Nanobody mutants against a phage tail protein

The target was a phage tail protein from Enterobacteriaceae, with the sequence: MANLTFSNNIKLSDFTLSSKSPQYSNQSWTGALIQRSTGVQWYTFNFTLNFNQRDRQEVLAFIAEYSQGKLFTIPLGHLSTYKGKQTGAVSVKNDVKRGVYKFTTASAQQLEVGTMIQFGNHKKIYQIVANTGTEVSIFPALQANIQANETVFYNGLVIEARLDVDNDFQMPVTNLVAITFKCTEVVR

The starting nanobody (both chains numbered sequentially, with no antibody scheme): DVQLVESGGGLVQPGGSLRLSCAYSGSIFYAFNVDWYRQAPGKERELVAGIGTGQFGGADSTNYADSVKGRFTISRDSAKNTVYLQMNSLKPEDTAVYYCNALVWVGDRRRYYWGQGTQVTVSS

A model of the two together, with the target as the first chain:
Amino acid sequence: MANLTFSNNIKLSDFTLSSKSPQYSNQSWTGALIQRSTGVQWYTFNFTLNFNQRDRQEVLAFIAEYSQGKLFTIPLGHLSTYKGKQTGAVSVKNDVKRGVYKFTTASAQQLEVGTMIQFGNHKKIYQIVANTGTEVSIFPALQANIQANETVFYNGLVIEARLDVDNDFQMPVTNLVAITFKCTEVVR
Amino acid sequence: DVQLVESGGGLVQPGGSLRLSCAYSGSIFYAFNVDWYRQAPGKERELVAGIGTGQFGGADSTNYADSVKGRFTISRDSAKNTVYLQMNSLKPEDTAVYYCNALVWVGDRRRYYWGQGTQVTVSS
């Protein structure tokens, strides 16, 4: 697993994040549309690398290393900047098993519904869907066990991902180059 | 091994200025966020200002507590791994121990680090 970094010569822009949450749907024998959640969610994202042609080797090396499905981790940047009311650390009160939709925080906290969070032991990004002040409900359900005193990150989020298979990496001959990459969060 | 060192505290008269520095060192892949907190005697620690690092080449983002907006400015010198808090128009109620707190990427882990704190006293 590799933490992705670029030198100051390579500028990242146009970071977009999309949530994917497939649903089952049918029509009944009366034609009514019936939908229900699969309980599965992941993110997809795009980002653009901007660089001068003289610096292209760093980008070519990135493409060569990761284009065949190697995992990487990248910061979410502004998308994970927390602007809510919570200050200070948040931690898990007690052990919680994989597949559970709720956890209890060791102390009262003010994290808002819609806040993206992560736990210290894995990189899945969860979204808060309810919060009583000490009991937090998330979507999707936990994809790993968490332990008492596990840190809950609500700022400084990262995404573990791979490049999508349908990327078309074209290197133009221009002096200033912009290449866009499509990526999908790792689901375990 | 990551360390945070605050400096720049001291005694200053009301209306005066100070610049606090938080220098962080160690094997850091990325600094996500550096915040300044303060704690006055008998009070809980409160957020003063924060600076979040933009993605590679992106602009930093800043936030301020309402009580310091317009008077304090947070900034970062990434070449020196240092975050500054410029405090202008200081008031007696700004008297506190000021702490820096950083969320940094070290190896494969994100970790919070706290400095030891620096005293700021505003009195005539």

No affinity measurements underlie this account; its structures and binding outcomes are all predictions.

The first mutant was G58→E + R110→Q. In the binder's CDR2, G58 had no lasting target contact, while R110 in CDR3 lay against target Q118, F153 and V158 and hydrogen-bonded to Q118 and the G156 backbone. Predicted binding after these mutations was sharply reduced. No reliable pose emerged. Shortening the well-connected arginine may have been costly, but the two changes could not be separated.

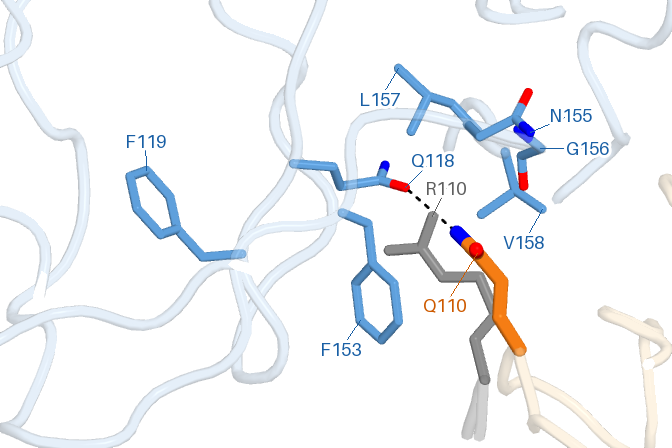
R110→Q near target Q118, F153, G156 and V158, with the old side chain gray, the new one orange and target residues blue. Dashes in these pictures mark polar contacts in a single prediction; only those that persist from model to model count as bonds in the text.

Y30→R + F56→Y was also made on the starting design. Y30 in CDR1 rested on target P75, and F56 in CDR2 touched T5, L12, I74 and P75, with a backbone-to-backbone hydrogen bond to L12. This variant was predicted to be a far weaker binder than the running best. It could not be placed on the target with confidence. Aromatic rings sit well against proline, so putting a flexible, charged arginine at 30 was one plausible cause.

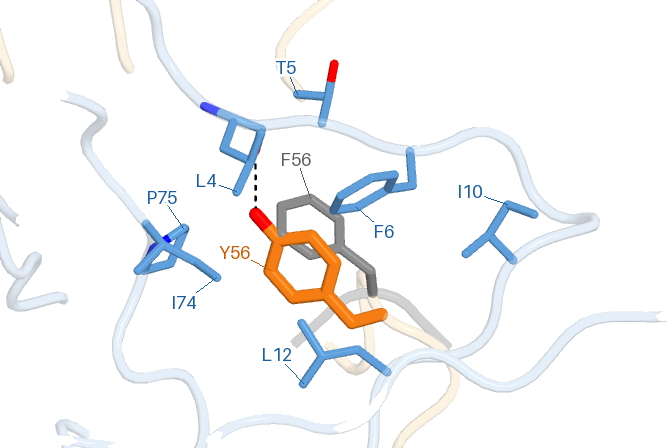
F56→Y beside target T5, L12, I74 and P75.

In Q55→L + G107→S, the original CDR2 glutamine contacted target L12, F15 and P75 through G77, hydrogen-bonding to the P75 and L76 backbones. The backbone of G107 in CDR3 bonded to target N3. The likely effect was that binding got neither stronger nor weaker, and the starting design stayed. L55 kept L12, F15 and P75 without the hydrogen bonds, and S107 only grazed N3. Leucine's nonpolar contact may have offset the lost polar interactions.

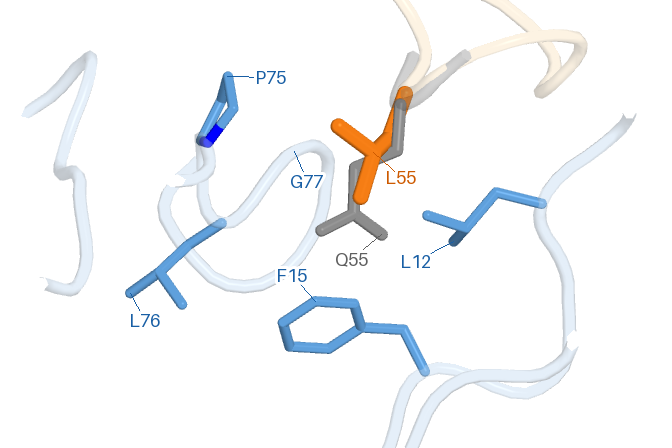
Q55→L among target L12, F15, P75, L76 and G77.

F56→Y + G58→E changed the phenylalanine lying by target T5, L12, I74 and P75, along with the uninvolved glycine. Once these were introduced, the modelled interaction strengthened, and this mutant became the running best. Y56 sat differently, against L12, F15, P75 and G77, with a hydrogen bond to the P75 backbone, and E58 reached target H78. Binder Q55 gave up L12 and F15 and traded its P75 backbone bond for one to G77, while binder W105 gained I74. Tyrosine plausibly suited a nonpolar patch edged by exposed backbone, though E58 may have shared the credit. The earlier failures containing these mutations now pointed toward their partners, R110→Q and Y30→R.

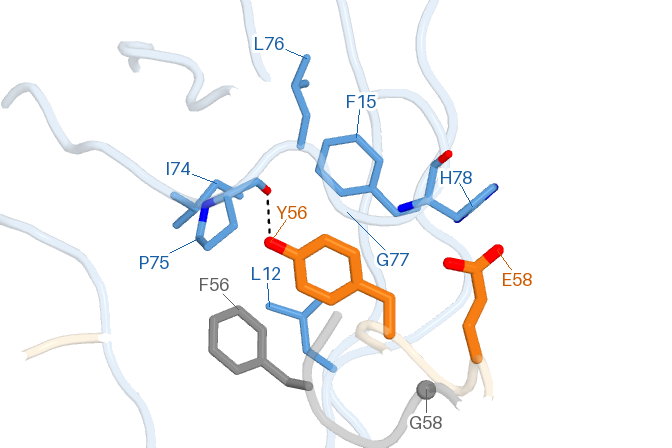
F56→Y + G58→E near target L12, F15, P75, G77 and H78, with the old binder laid onto the new pose.

F32→R + Y56→W followed. F32 in CDR1 lay on target P75, G156 and V158, and Y56 occupied the L12, F15, P75 and G77 patch. Computed binding after this pair was greatly reduced, with no dependable pose. Arginine would have brought charge onto a nonpolar surface, and tryptophan may have been too bulky for the tyrosine's site; either could have been responsible.

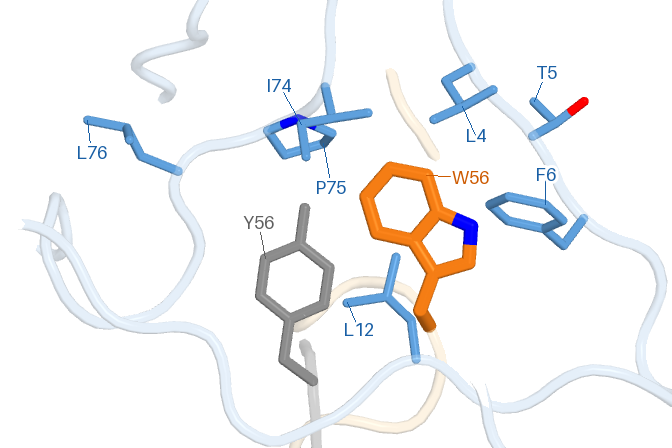
Y56→W near target L12, I74, P75 and L76, with the variant laid onto the earlier design's pose.

R110→F replaced only the arginine that lay along target F153 and V158 and bonded to Q118 and G156. The variant was expected to be a much weaker binder than the running best. No convincing complex was found. Phenylalanine offers nonpolar surface but cannot donate side-chain hydrogen bonds, which suggested that the polar end of residue 110 mattered.

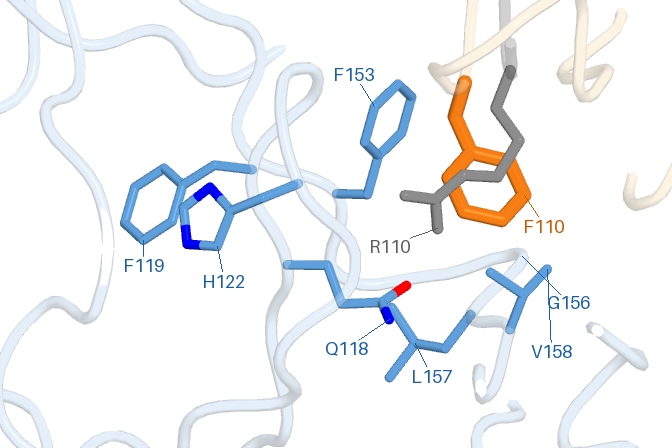
R110→F near target Q118, F153, G156 and V158, with the variant laid onto the earlier design's pose.

Y56→F + D108→N removed the hydroxyl from the tyrosine bonded to target P75 and neutralized a CDR3 aspartate that formed a salt bridge with target K123. The likely effect was that binding got weaker. F56 returned to T5, L12 and I74 and its L12 backbone bond, while N108 only brushed N3 and K123. The binder's Q55 bond to G77 and W105 contact with I74 also disappeared. The hydroxyl seemed to help position the ring, although losing the salt bridge could also explain the decline.

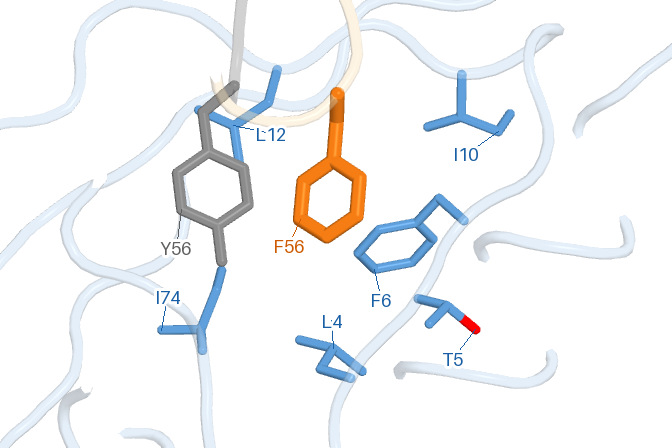
Y56→F beside target T5, L12 and I74, with the old binder laid onto the new pose.

Q55→V + Y56→N altered neighbouring CDR2 residues: Q55 touched target P75 and bonded to the G77 backbone, and Y56 covered L12, F15, P75 and G77. With both introduced, the predicted interaction weakened. V55 made only glancing contact. N56 kept L12 and found hydrogen bonds to the backbones of F6, S7, I10 and L12, while binder W105 lost I74. The new bonds apparently did not repay the loss of coverage around P75 by these smaller side chains.

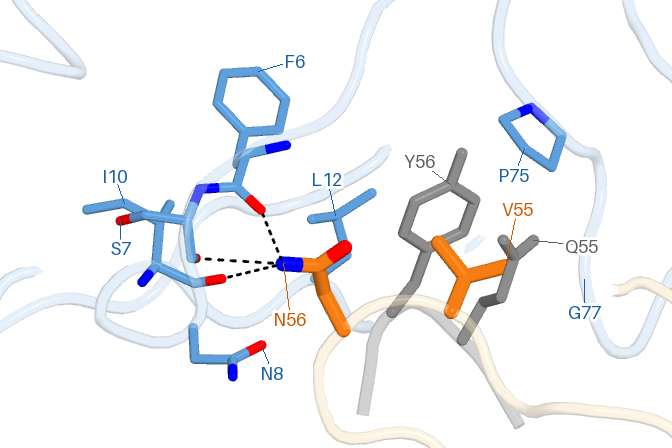
Q55→V + Y56→N near target F6, S7, I10, L12, P75 and G77, with the old binder laid onto the new pose.

In F29→Y + Y56→I, the original CDR1 phenylalanine rested on target N3 and T5, and the tyrosine on the patch from L12 to P75. Modelled binding after these mutations was heavily reduced. Y29 hardly reached N3 and T5, and I56 merely skimmed L12. Binder A59 gained a backbone bond to H78, but the Q55–G77 bond and W105–I74 contact were lost. A short, branched side chain probably could not span the site as the ring had, though position 29 lost contact too.

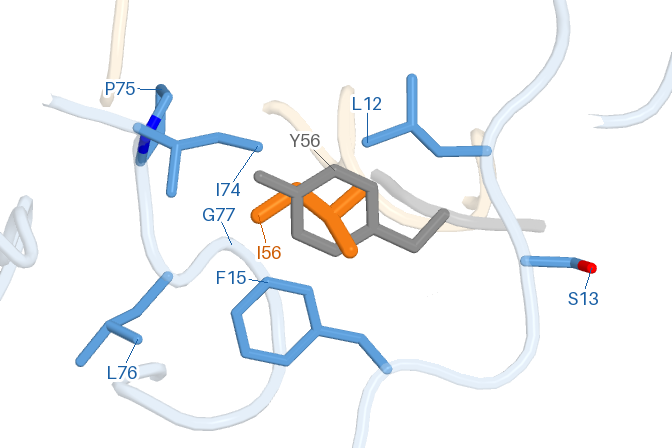
Y56→I among target L12, F15, P75 and G77.

Y56→I + D108→A exchanged the same tyrosine, with its hold on target P75, and the aspartate paired with K123. This variant was computed to be a far weaker binder than the running best. Its placement on the target was uncertain. A second failure with I56 suggested that hydrophobicity alone was not enough there, but the salt bridge had been removed as well.

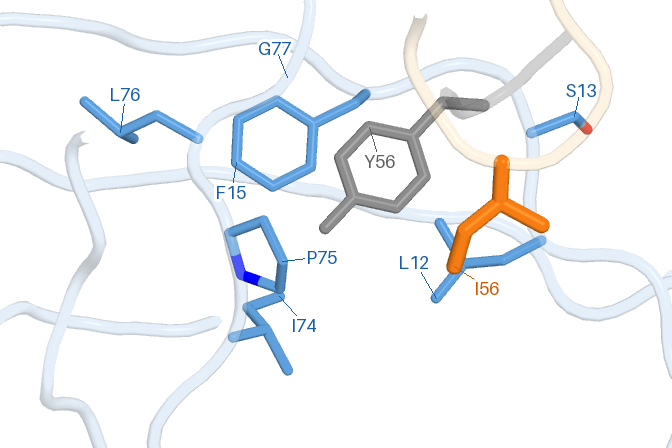
Y56→I near target L12, F15, P75 and G77, with the variant laid onto the earlier design's pose.

F29→M + Y112→P replaced the ring on target N3 and T5 and a CDR3 ring lying against target F153. The likely effect was that binding got much weaker. The pose shifted, M29 kept only T5, and P112 had no lasting contact. Binder Y30 picked up N3 and L4, but framework Y37 lost its bond to the G88 backbone, Q55 its bond to G77, and W105 its contact with N3. Proline may have both removed the aromatic pairing and distorted CDR3, although its effect was not isolated.

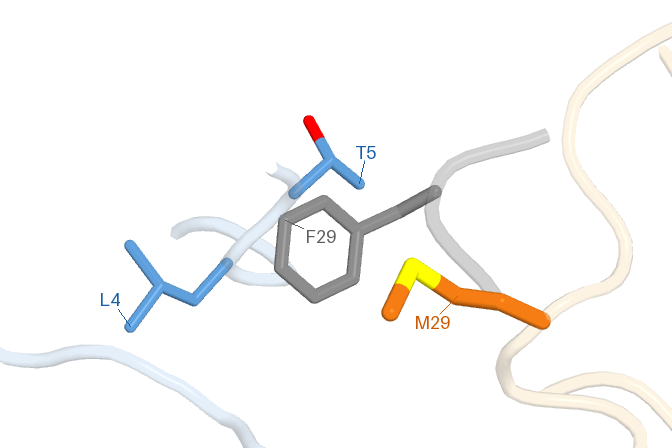
F29→M beside target L4 and T5, with the old binder laid onto the new pose.

R110→Q was then made alone on the design carrying Y56 and E58, where the arginine still engaged target Q118, F153, G156 and V158. Once it was introduced, the computed interaction weakened drastically. No trustworthy pose remained. Glutamine can donate hydrogen bonds but is shorter and uncharged, and in this background it was apparently an inadequate substitute.

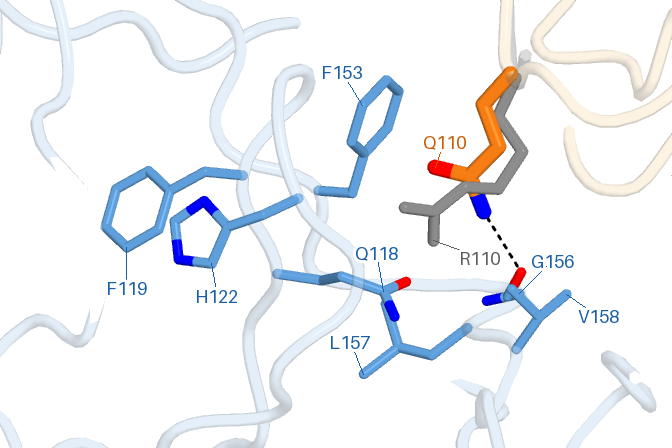
R110→Q beside target Q118, F153, G156 and V158.

N33→R + Q55→L changed a CDR1 asparagine that scarcely reached target N155 and the glutamine that touched P75 and bonded to G77. Predicted binding after these mutations improved, and both were carried forward in the new running best. R33 settled against N155, and L55 kept P75 and G77 without the hydrogen bond. Arginine's reach and leucine's fit against proline were both plausible contributors.

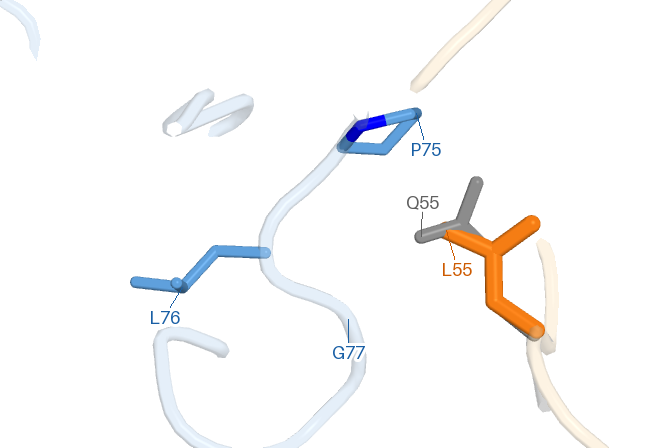
Q55→L beside target P75, L76 and G77.

Y56→R changed only the tyrosine on target L12, F15, P75 and G77. The variant was predicted to be a far weaker binder than the running best. R56 left that patch, hydrogen-bonding to target N8 and, through its backbone, to L12, and ended up close to the positive K11. Lost ring contact and charge repulsion probably both counted against it.

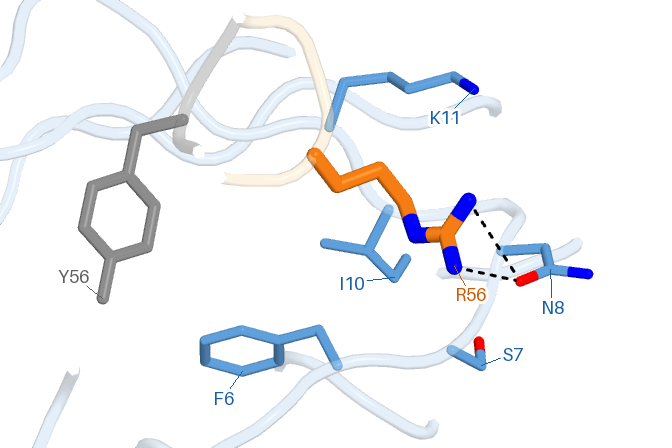
Y56→R near target N8, I10 and K11, with the old binder laid onto the new pose.

G57→Y + R110→P replaced a CDR2 glycine that just brushed target L12 and the arginine bonded to Q118 and G156. The likely effect was that binding got far weaker, and no credible pose was obtained. Proline could not supply the arginine's hydrogen bonds, and a large ring in place of glycine may have disturbed CDR2.

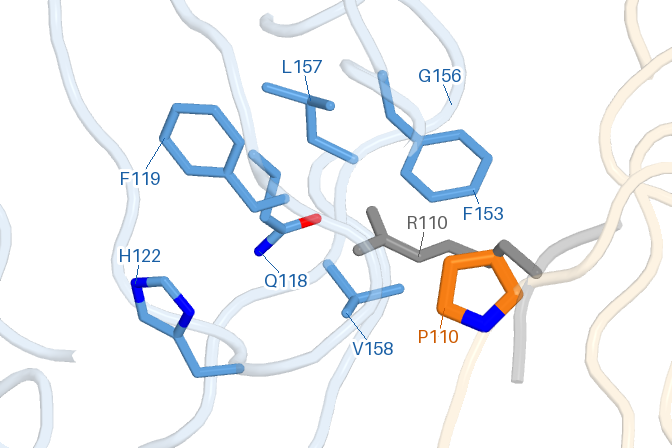
R110→P beside target Q118, F153, G156 and V158.

R110→Q was next made on the running best containing R33 and L55, whose arginine at 110 had the same contacts with target Q118, F153, G156 and V158. Once it was introduced, the modelled interaction strengthened, giving a new running best. Q110 kept F153 and the bonds to Q118 and G156, though not V158. Binder W105 moved from T73 and P75 toward K123 and bonded to N3, Y112 gained T151, and R33 eased away from N155. The contacts did not explain why this mutation had failed before; R33, L55 or both may have steadied the pose enough to accommodate it.

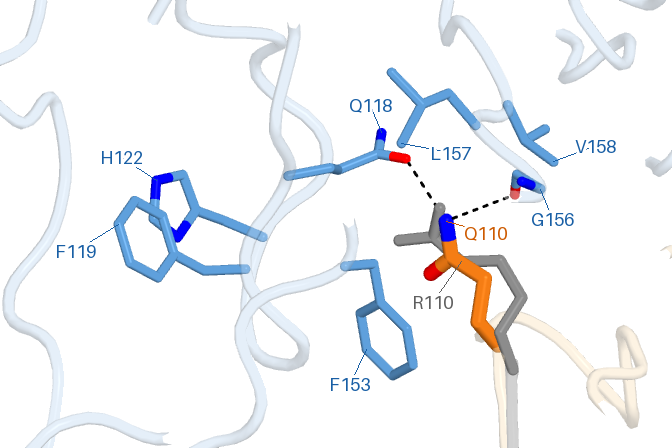
R110→Q among target Q118, F153, G156 and V158.

R33→N reverted a binder residue that by then only lightly touched target N155. Expected binding after the reversion was reduced, so R33 stayed. N33 was similarly marginal, while binder W105 regained T73 and lost K123. This isolated a benefit of R33, perhaps an indirect one, since its own contact explained little. The mutant still held a pose with Q110, hinting that L55 helped make that glutamine tolerable.

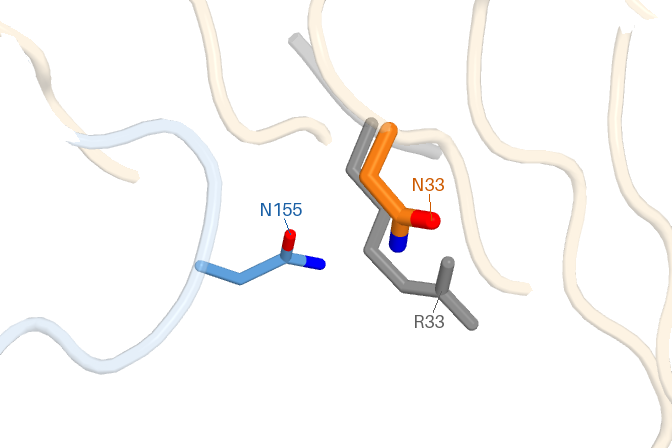
R33→N beside target N155.

The best design overall carried N33→R + Q55→L + F56→Y + G58→E + R110→Q. It had a confidently modelled interface and was predicted to bind far better than the starting nanobody.

Its sequence was: DVQLVESGGGLVQPGGSLRLSCAYSGSIFYAFRVDWYRQAPGKERELVAGIGTGLYGEADSTNYADSVKGRFTISRDSAKNTVYLQMNSLKPEDTAVYYCNALVWVGDRQRYYWGQGTQVTVSS

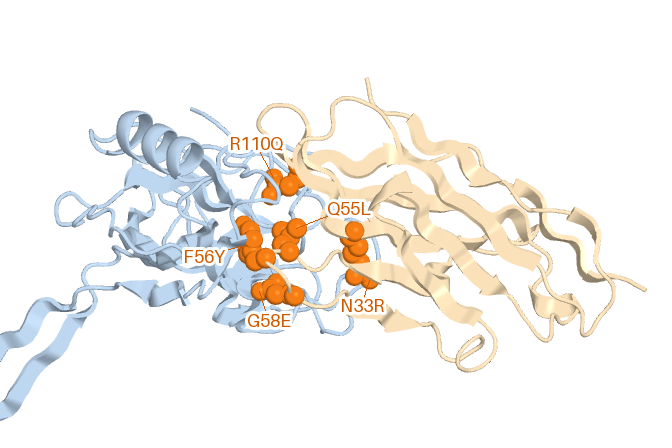
The final complex, with the target pale blue, the binder pale orange and side chains that differ from the start shown as orange spheres.

The predictions favored a binder that covered target P75 and its neighbours with rings and nonpolar side chains: Y30 and F32 from CDR1, and L55 and Y56 from CDR2. Tyrosine was the preferred residue at 56, spanning L12, F15 and P75 while bonding to the backbone, with E58 alongside at target H78. Around target F153, they favored L103, an aromatic Y112, and a residue at 110 able to hydrogen-bond to Q118 and G156. Arginine served there, and glutamine did better only in the presence of R33 and L55. F29, W105 and G107 held the region around target N3, and framework Y37 and L47 met G88 and T87, though several of these positions were never varied.

The clearest things to avoid, by these predictions, were arginine at 56, phenylalanine at 110, and reverting R33 to asparagine. Arginine at 30 or 32, small side chains or tryptophan at 56, proline at 110 or 112, tyrosine at 57, changes to F29 and loss of the charge at 108 also appeared only in poorer mutants, but always alongside another mutation, so the case against each was less certain.